Minibinder variants against ADP-ribosylation factor 4

The target was mammalian ADP-ribosylation factor 4.

Target sequence: MGLTISSLFSRLFGKKQMRILMVGLDAAGKTTILYKLKLGEIVTTIPTIGFNVETVEYKNICFTVWDVGGQDKIRPLWRHYFQNTQGLIFVVDSNDRERIQEGAAVLQKMLLEDELQDAVLLLFANKQDLPNAMAISEMTDKLGLQSLRNRTWYVQATCATQGTGLYEGLDWLSNELSKR

Starting binder: ERPLTEEELIEKLEELLKKRDKIRKKYNKQSDDDKKELKKIDKEMGKLYKDLNKIEGRSGLTLIEIIIN

Folding the sequences together gives this model.
């Protein structure tokens, strides 16, 4: 329970700067993940609602949260967010069959960006605790992950409200980034 | 005075992202003025994203940037 994002990424401190983006359509899931990682008092300063952009620093880690609009028209801005990105965390609601294809489309467009070609992919299949959640294999198929070539990827089942799976997924990501 | 167009909002956001990046590259060498400027930039970007979201009318995309120094 005392795990923090700083402890998960401590093997990366003091080396070259590592940049990770967490993205997805389920904004509540992403914020809940950060809250469960026990960022201490820092978590209370991350915006929960609205359209503010804030940067929060804790030890060797800086966070910035954006609530951005539609994906197609803001794609020219993506290169500024994606530049020098080593890891991409994509968060998907595993219980939302109606929007999984929209999530797949966003993910596929991001993976085509030149700035992300060298990034490893961690997919959090969130809300896996719900009884009707898609199985990991179904999500892997619908998100097109099996067709990826020359990309390191991993799918981690999570329940962000209970914190299940978060350590395992981020530990995998930290280990992959430490090899660089 | 007039509402900004989608293209104008995107242009302003790009300018703010460039300014933001210059300050964030300083890491632990940021002055108190730099930190105040970052907060100002973040607040202005938030307002522009809110206006852009009104034009788009679609569910939002949330980005969380994690920089490990």
């Amino acid at each position: 329970m005392g795990l923090t994002i700083s402890s998960l990424f401590s093997r990366l401190f003091g080396k070259k700067q590592m940049r990770i983006l967490m993205v997805g359509l389920d904004a509540a899931g992403k914020t809940t993940i950060l809250y469960k990682l026990k960022l201490g008092e820092i978590v209370t300063t991350i915006p929960t609602i609205g359209f503010n952009v804030e940067t929060v620093e804790y030890k060797n880690i800086c966070f910035t949260v954006w609530d951005v609009g539609g994906q197609d028209k803001i794609r020219p801005l993506w290169r500024h967010y994606f530049q020098n990105t080593q890891g991409l965390i994509f968060v998907v609601d595993s219980n939302d069959r109606e929007r999984i294809q929209e999530g797949a489309a966003v993910l596929q467009k991001m993976l085509l960006e030149d700035e992300l070609q060298d990034a490893v992919l961690l997919l959090f299949a969130n809300k896996q605790d719900l009884p009707n959640a898609m199985a990991i294999s179904e999500m892997t198929d619908k998100l097109g992950l099996q067709s990826l070539r020359n990309r390191t990827w991993y799918v981690q089942a999570t329940c962000a409200t209970q914190g299940t799976g978060l350590y395992e997924g981020l530990d995998w990501l930290s280990n992959e980034l430490s090899k660089r | 005075e007039r509402p900004l167009t989608e293209e104008e909002l995107i242009e302003k956001l790009e300018e703010l992202l460039k300014k933001r990046d210059k300050i964030r590259k300083k890491y632990n060498k940021q002055s108190d003025d730099d930190k105040k400027e970052l907060k100002k930039i973040d607040k202005e970007m938030g307002k522009l994203y809110k206006d852009l979201n009104k034009i788009e009318g679609r569910s939002g995309l949330t980005l969380i940037e994690i920089i490990i120094n």

Every structure and binding effect described here was computed, and none was measured.

Variant 1. We begin with two binder replacements, Leu52 to Glu and Thr62 to Asp. Leu52 had rested on the target's Ile74, while Thr62 touched its Lys30 and shared a backbone hydrogen bond with its Gly24. With both in place, predicted binding fell sharply, and no reliable pose emerged. Burying either new charge may have been costly.

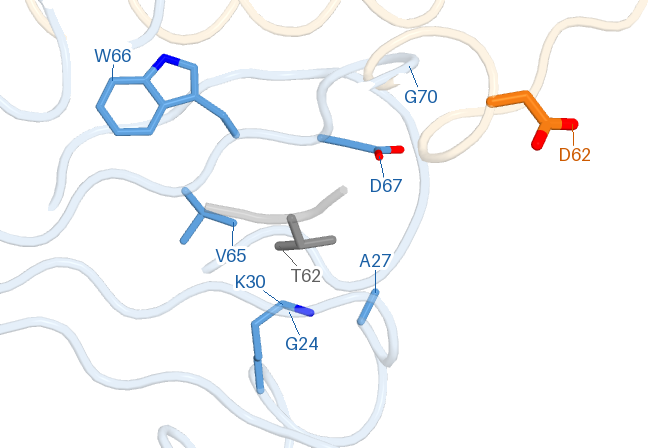
Thr62 to Asp, overlaid on the earlier pose near target Gly24 and Lys30, with the old side chain gray, the new orange and target residues blue. Only one of the repeated predictions is pictured each time, with dashes for its possible hydrogen bonds; only those that persist from model to model count as bonds in the text.

Variant 2. Next came Ile67 to His and Asn69 to Leu, at the binder's tip. Both old residues had touched the target's Gln17, and their backbones bonded to its Cys62, Gly14 and Asn60. With this pair, the binder was predicted to grip worse. Its placement was uncertain, leaving the cause unclear.

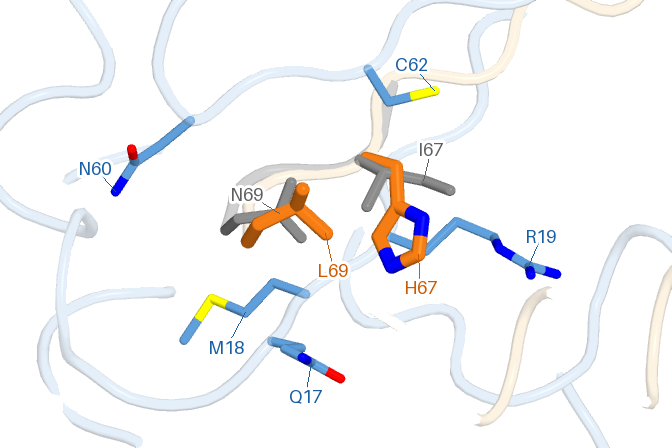
Ile67 to His and Asn69 to Leu, with target Gln17, Asn60 and Cys62.

Variant 3. Asp21 to Glu changed a residue in the binder's first helix that had no steady target contact. Modeled alone, it appeared to enhance binding, and this became the running best. Glu21 formed a salt bridge with the target's Arg19, probably because its extra methylene supplied the reach, although binder Arg20 now also lay near that positive charge.

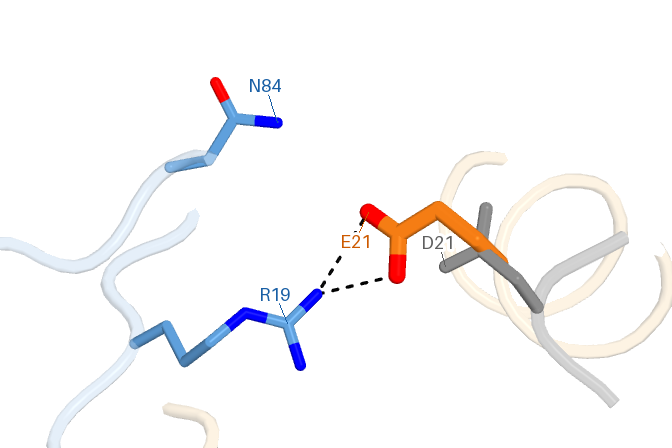
Asp21 to Glu, with target Arg19 and Asn84.

Variant 4. This combined Leu61 to Lys, Thr62 to Ala and Ile68 to Asn. Leu61 had nestled among target residues including Val23, Val68 and Trp78, Thr62 against Lys30, and Ile68 against Phe9, Leu12 and Phe13. With these in place, predicted binding dropped steeply, without a dependable pose. Polar side chains at two greasy sites were plausible culprits.

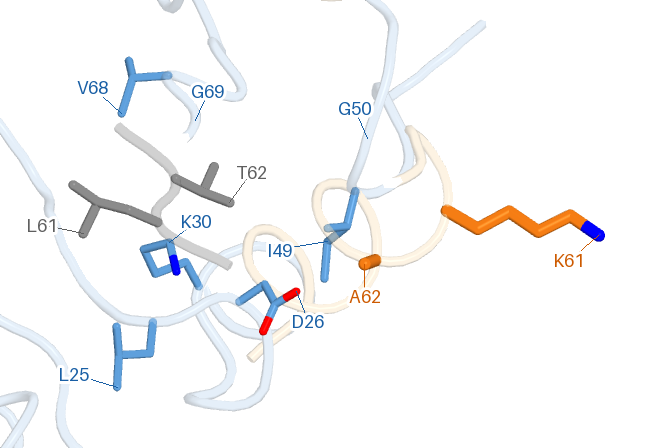
Leu61 to Lys and Thr62 to Ala, overlaid on the earlier pose near target Lys30 and Val68.

Variant 5. Here the replacements were Asp42 to Asn, Asn53 to Asp and Glu65 to Arg. The old residues had, respectively, hydrogen-bonded to the target's Thr55, hydrogen-bonded to its Asp67 and formed a salt bridge with its Arg19. The resulting binder was expected to grip far worse and could not be placed reliably. Like charges facing Asp67 and Arg19 may have contributed.

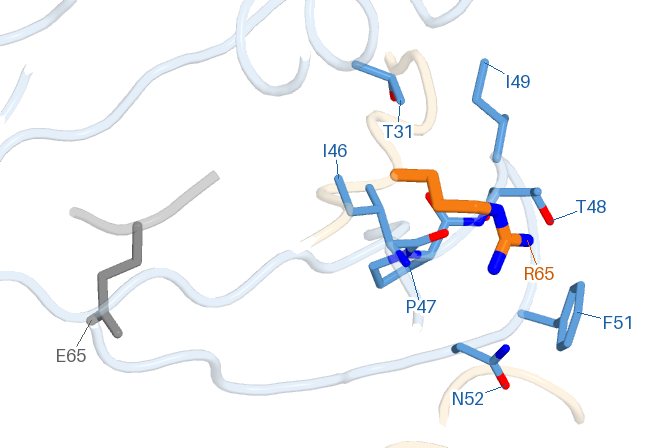
Glu65 to Arg, overlaid on the earlier pose near target Thr48, Ile49 and Phe51.

Variant 6. Now consider Glu14 to Asp, Asn53 to Arg and Leu61 to Val. Glu14 had touched the target's Leu77 and His80, Asn53 its Asp67, and Leu61 its patch around Val68. Modeled together, these appeared to enhance binding, and all three entered the running best. Asp14 kept a hydrogen bond to His80, Arg53 formed a salt bridge with Asp67, and Val61 added a backbone bond to target Gly69. The charge pairing and closer backbone fit could both have helped.

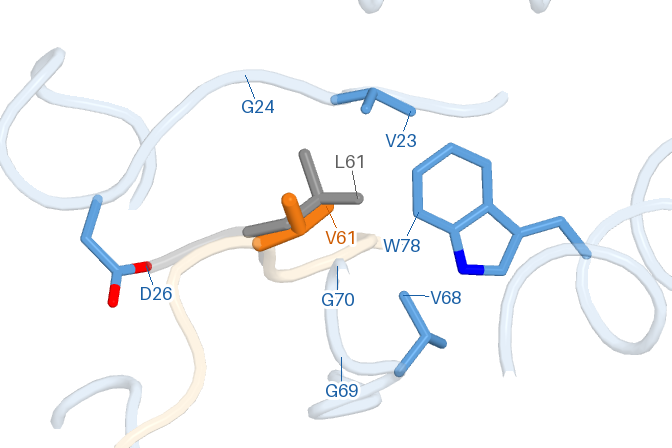
Leu61 to Val, with target Val68, Gly69, Gly70 and Trp78.

Variant 7. Met45 to Pro and Lys50 to Gln altered the binder's second helix, where Met45 had leaned on the target's Trp66 and Lys50 had grazed its Phe51. With these in place, predicted binding fell. Pro45 still touched Trp66 and Gln50 bonded to the backbone of target Gly50, but binder Leu17 lost target Leu77. Proline, lacking a backbone hydrogen-bond donor, may have distorted the helix.

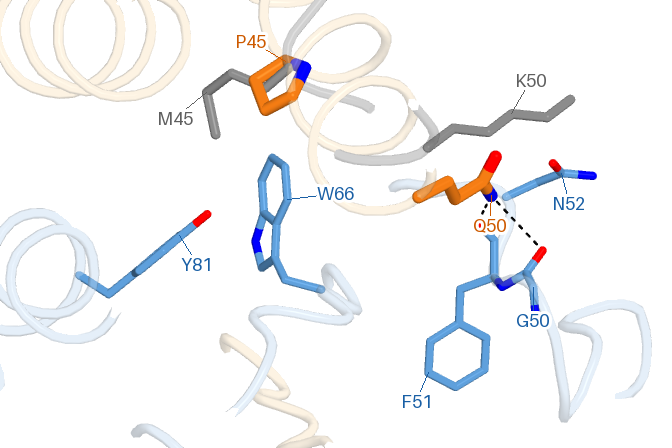
Lys50 to Gln and Met45 to Pro, with target Gly50, Phe51 and Trp66.

Variant 8. Ile68 to Glu replaced the binder side chain lying against the target's Phe9, Leu12 and Phe13. With this alone, the binder was predicted to grip far worse, and no trustworthy pose remained. That oily patch presumably offered nothing to compensate for stripping water from a carboxylate.

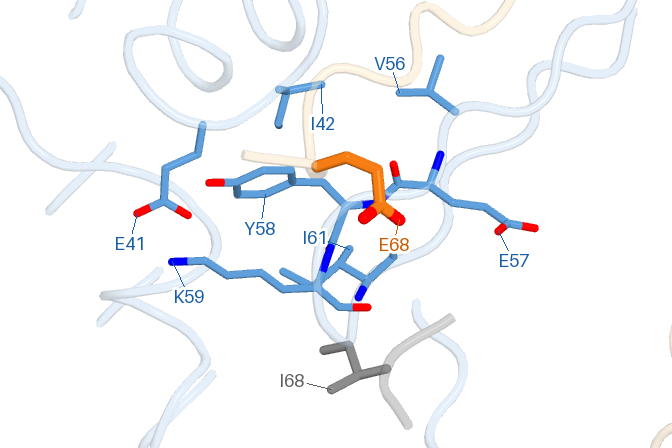
Ile68 to Glu, overlaid on the earlier pose near target Val56, Tyr58 and Ile61.

Variant 9. This paired Arg53 to Tyr with Val61 to Leu. Arg53 had formed the salt bridge to the target's Asp67, and Val61 had backbone bonds to its Val68 and Gly69. In the model, the pair appeared to impair binding. Tyr53 bonded to the target backbone instead, while Leu61 reached target Val106 and Met110 but lost Gly69. The extra packing apparently did not repay those losses.

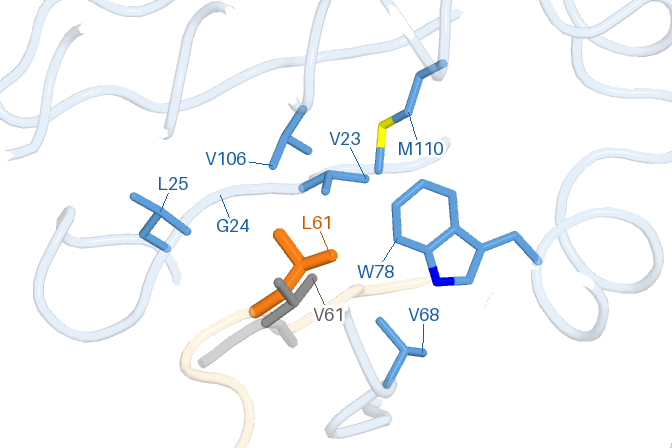
Val61 to Leu, with target Val23, Val68, Val106 and Met110.

Variant 10. Next were Arg24 to Ile and Glu65 to Ser. Arg24 had sat near the like-charged target Arg19, while Glu65 formed a salt bridge with Arg19 and touched the target's Leu21 and Trp66. With both in place, computed binding fell. Ser65 kept only its backbone bond to target Thr64, and Ile24 made a backbone bond to target Gln17. Losing the glutamate probably outweighed any relief from repulsion.

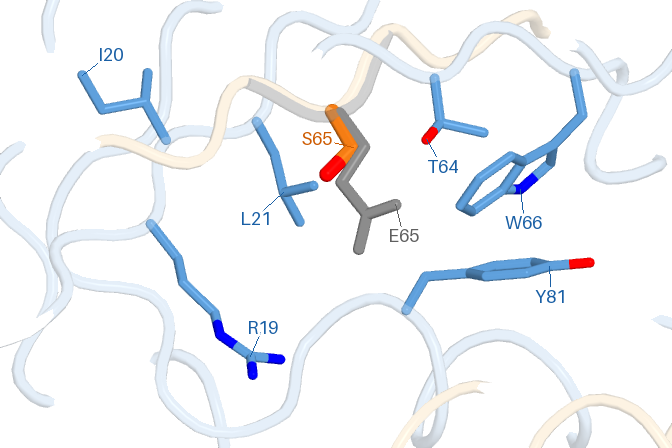
Glu65 to Ser, with target Arg19, Leu21, Thr64 and Trp66.

Variant 11. Asn69 to Tyr changed the binder's last residue, which had hydrogen-bonded to the target's Gly14, Gln17 and Asn60. With tyrosine, the binder was predicted to grip about the same, so Asn69 stayed. Tyr69 gave up Gly14 and Gln17 but kept its backbone bonding to Asn60 and lay against that residue, seemingly an even trade.

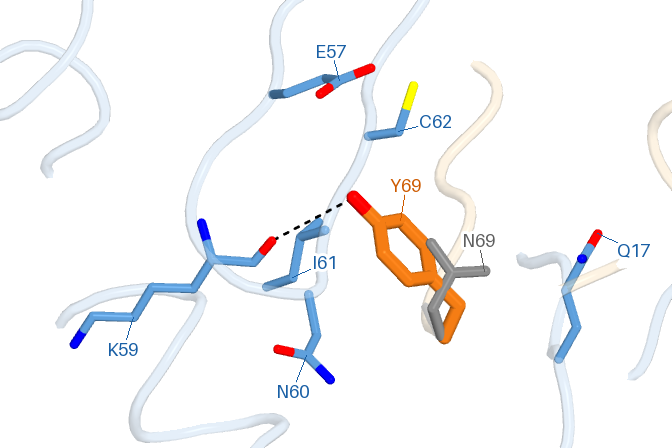
Asn69 to Tyr, with target Gln17 and Asn60.

Variant 12. Arg53 to Asn and Val61 to Leu restored two starting residues, replacing those that engaged the target's Asp67, Val68 and Gly69. Modeled together, they appeared to impair binding severely. Asn53 made only a hydrogen bond to Asp67, and Leu61 again lacked the backbone bond to Gly69. This suggested that Arg53, Val61 or both, rather than Asp14 alone, explained the gain in variant 6.

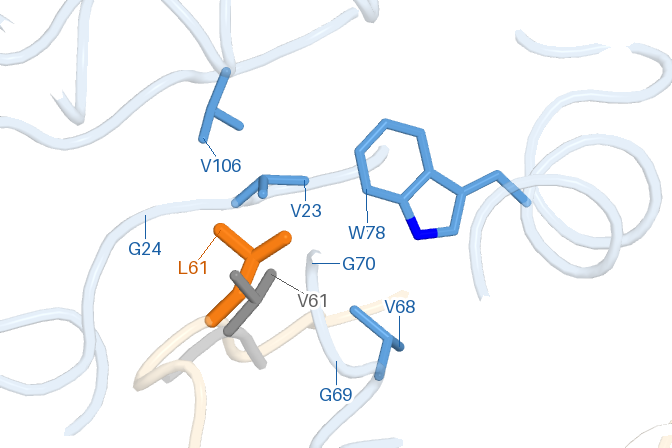
Val61 to Leu, with target Val23, Val68, Gly69 and Trp78.

Variant 13. Ile68 to Met revisited the binder's contact with the target's Phe9, Leu12 and Phe13. With methionine in place, predicted binding stayed level, and Ile68 was retained. Met68 preserved those contacts and also reached target Met18 and Ile20. Set beside glutamate, this suggested that hydrophobic character mattered more here than exact shape.

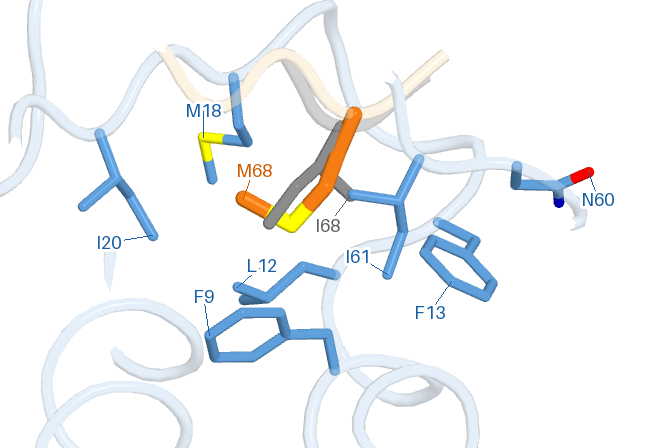
Ile68 to Met, with target Phe9, Leu12, Phe13, Met18 and Ile20.

Variant 14. This combined Gly60 to Gln, Val61 to Asp and Ile67 to Leu. Gly60 had shared a backbone bond with the target's Asp26, Val61 had touched its Val68 and Trp78, and Ile67 its Gln17 and Arg19. The binder was predicted to grip far worse, with no credible pose. A charge at position 61 was one suspect, and lost glycine flexibility another.

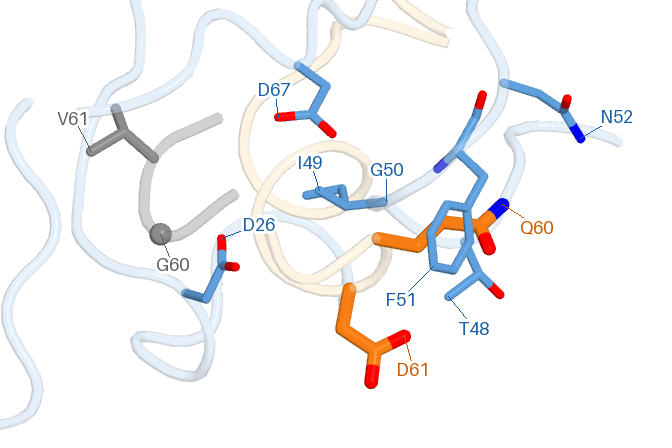
Val61 to Asp and Gly60 to Gln, overlaid on the earlier pose near target Asp26 and Asp67.

Variant 15. Leu17 to Ala and Tyr49 to Glu involved both binder helices. Leu17 had covered the target's Leu77, His80 and Tyr81, while Tyr49 touched its Trp66 and Val68 and hydrogen-bonded to Tyr81. The modeled pair appeared to impair binding greatly. Ala17 retained only His80 and Glu49 only Val68, and other binder residues lost target Ile74 and Leu77. The helices had probably lost much of their hydrophobic footing.

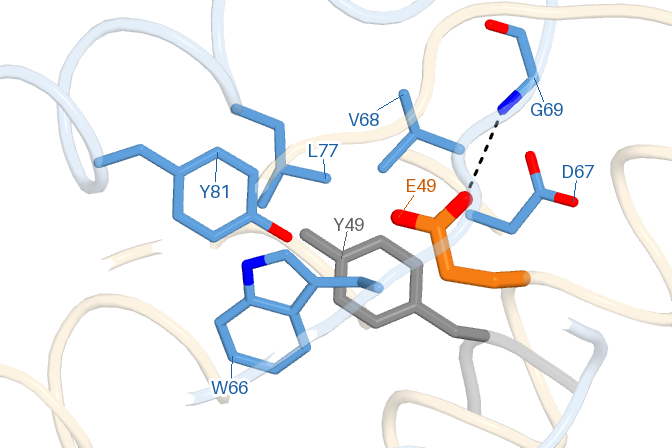
Tyr49 to Glu, with target Trp66, Val68 and Tyr81.

Variant 16. Here we had Leu17 to Val, Met45 to Trp and Ile68 to Tyr, whose predecessors touched the target's Leu77, Trp66 and Phe13, respectively, among others. With all three in place, predicted binding fell sharply, and the pose was unresolved. Valine may have been too short or the rings too bulky, but these effects could not be separated.

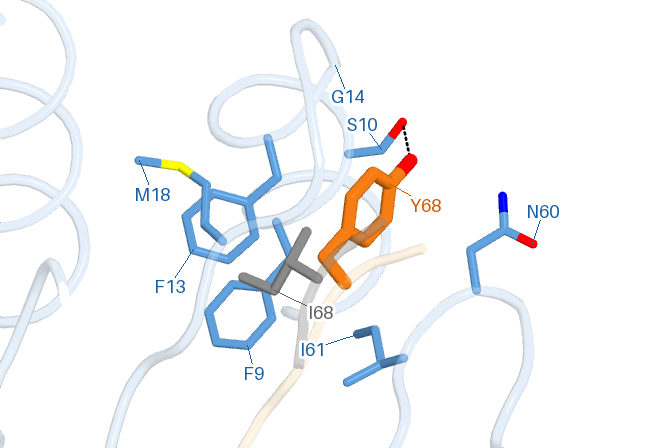
Ile68 to Tyr, with target Phe9, Phe13 and Met18.

Variant 17. This paired Glu56 to Asn with Leu63 to Ile. Glu56 had touched the target's Gln71 and Ile74, and Leu63 its Leu21, Val23, Val68 and Tyr81. With these, the binder was predicted to grip better, and both joined the running best. Asn56 hydrogen-bonded to Gln71, while Ile63 kept that packing except for Leu21. The new bond, or isoleucine's preference for strands, may have been responsible.

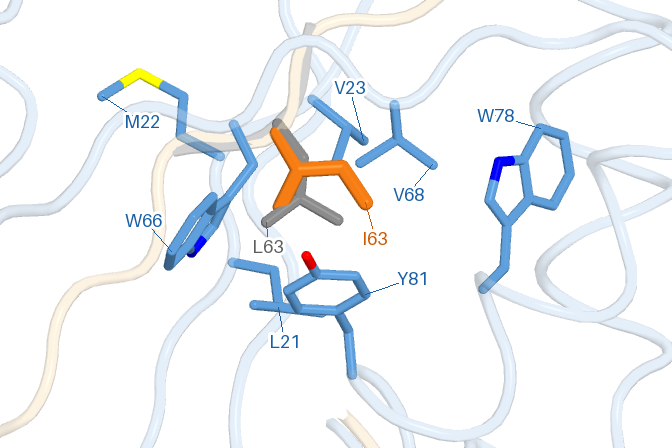
Leu63 to Ile, with target Leu21, Val23, Val68 and Tyr81.

Variant 18. The replacements were Glu6 to Asn, Glu21 to Asn and Tyr49 to Arg. The glutamates had formed salt bridges with the target's Lys73 and Arg19, and Tyr49 had bonded to its Tyr81. Modeled together, these appeared to impair binding severely. Asn6 merely brushed Lys73, Asn21 turned to target His80 and Gln83, and Arg49 lost target Val68 and Tyr81. The missing charge pairs and ring probably shared the blame.

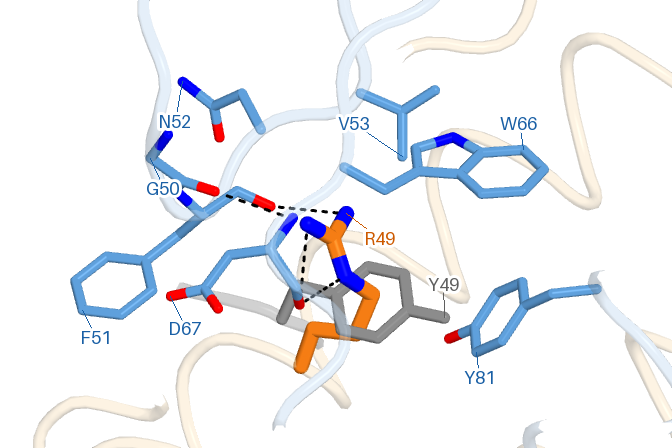
Tyr49 to Arg, with target Trp66, Asp67 and Tyr81.

The best design overall was variant 17, carrying Glu14 to Asp, Asp21 to Glu, Asn53 to Arg, Glu56 to Asn, Leu61 to Val and Leu63 to Ile. It was predicted to bind far better than the start, with a confidently modeled interface.

Final binder: ERPLTEEELIEKLDELLKKREKIRKKYNKQSDDDKKELKKIDKEMGKLYKDLRKINGRSGVTIIEIIIN

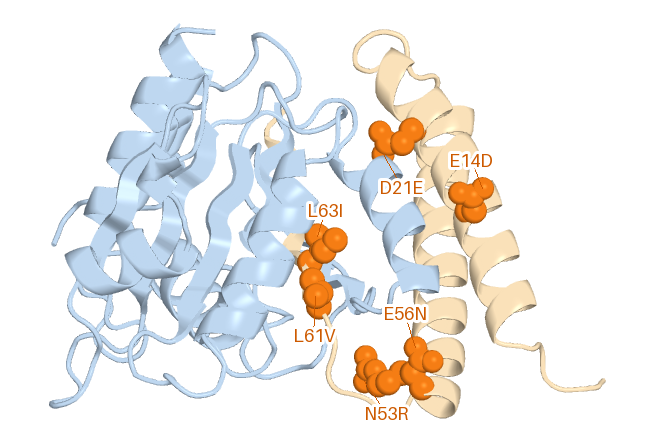
The final complex, with the target pale blue, the binder pale orange and side chains that differ from the start as orange spheres.

So what did this target want? The predictions favored a binder strand paired through its backbone with the target's strands, with Val61 beside target Trp78, Ile63 against target Val23 and Tyr81, and isoleucine or methionine at 68 against target Phe9, Leu12 and Phe13. On the binder's helices, they favored Leu17 and Tyr49 over the target's Leu77, Tyr81 and Trp66.

Around that core, they favored complementary polar partners: binder Glu21 and Glu65 for target Arg19, Arg53 for target Asp67, Glu6 for target Lys73, and Asn56 for target Gln71. Binder position 69 tolerated either asparagine or tyrosine.

They argued against charges at the hydrophobic sites, shortening Leu17, proline within a helix, and removing or reversing the salt bridges. Most of these preferences came from combined replacements, so the firmest were those tested alone: glutamate over aspartate at 21, and a hydrophobic side chain over an acid at 68.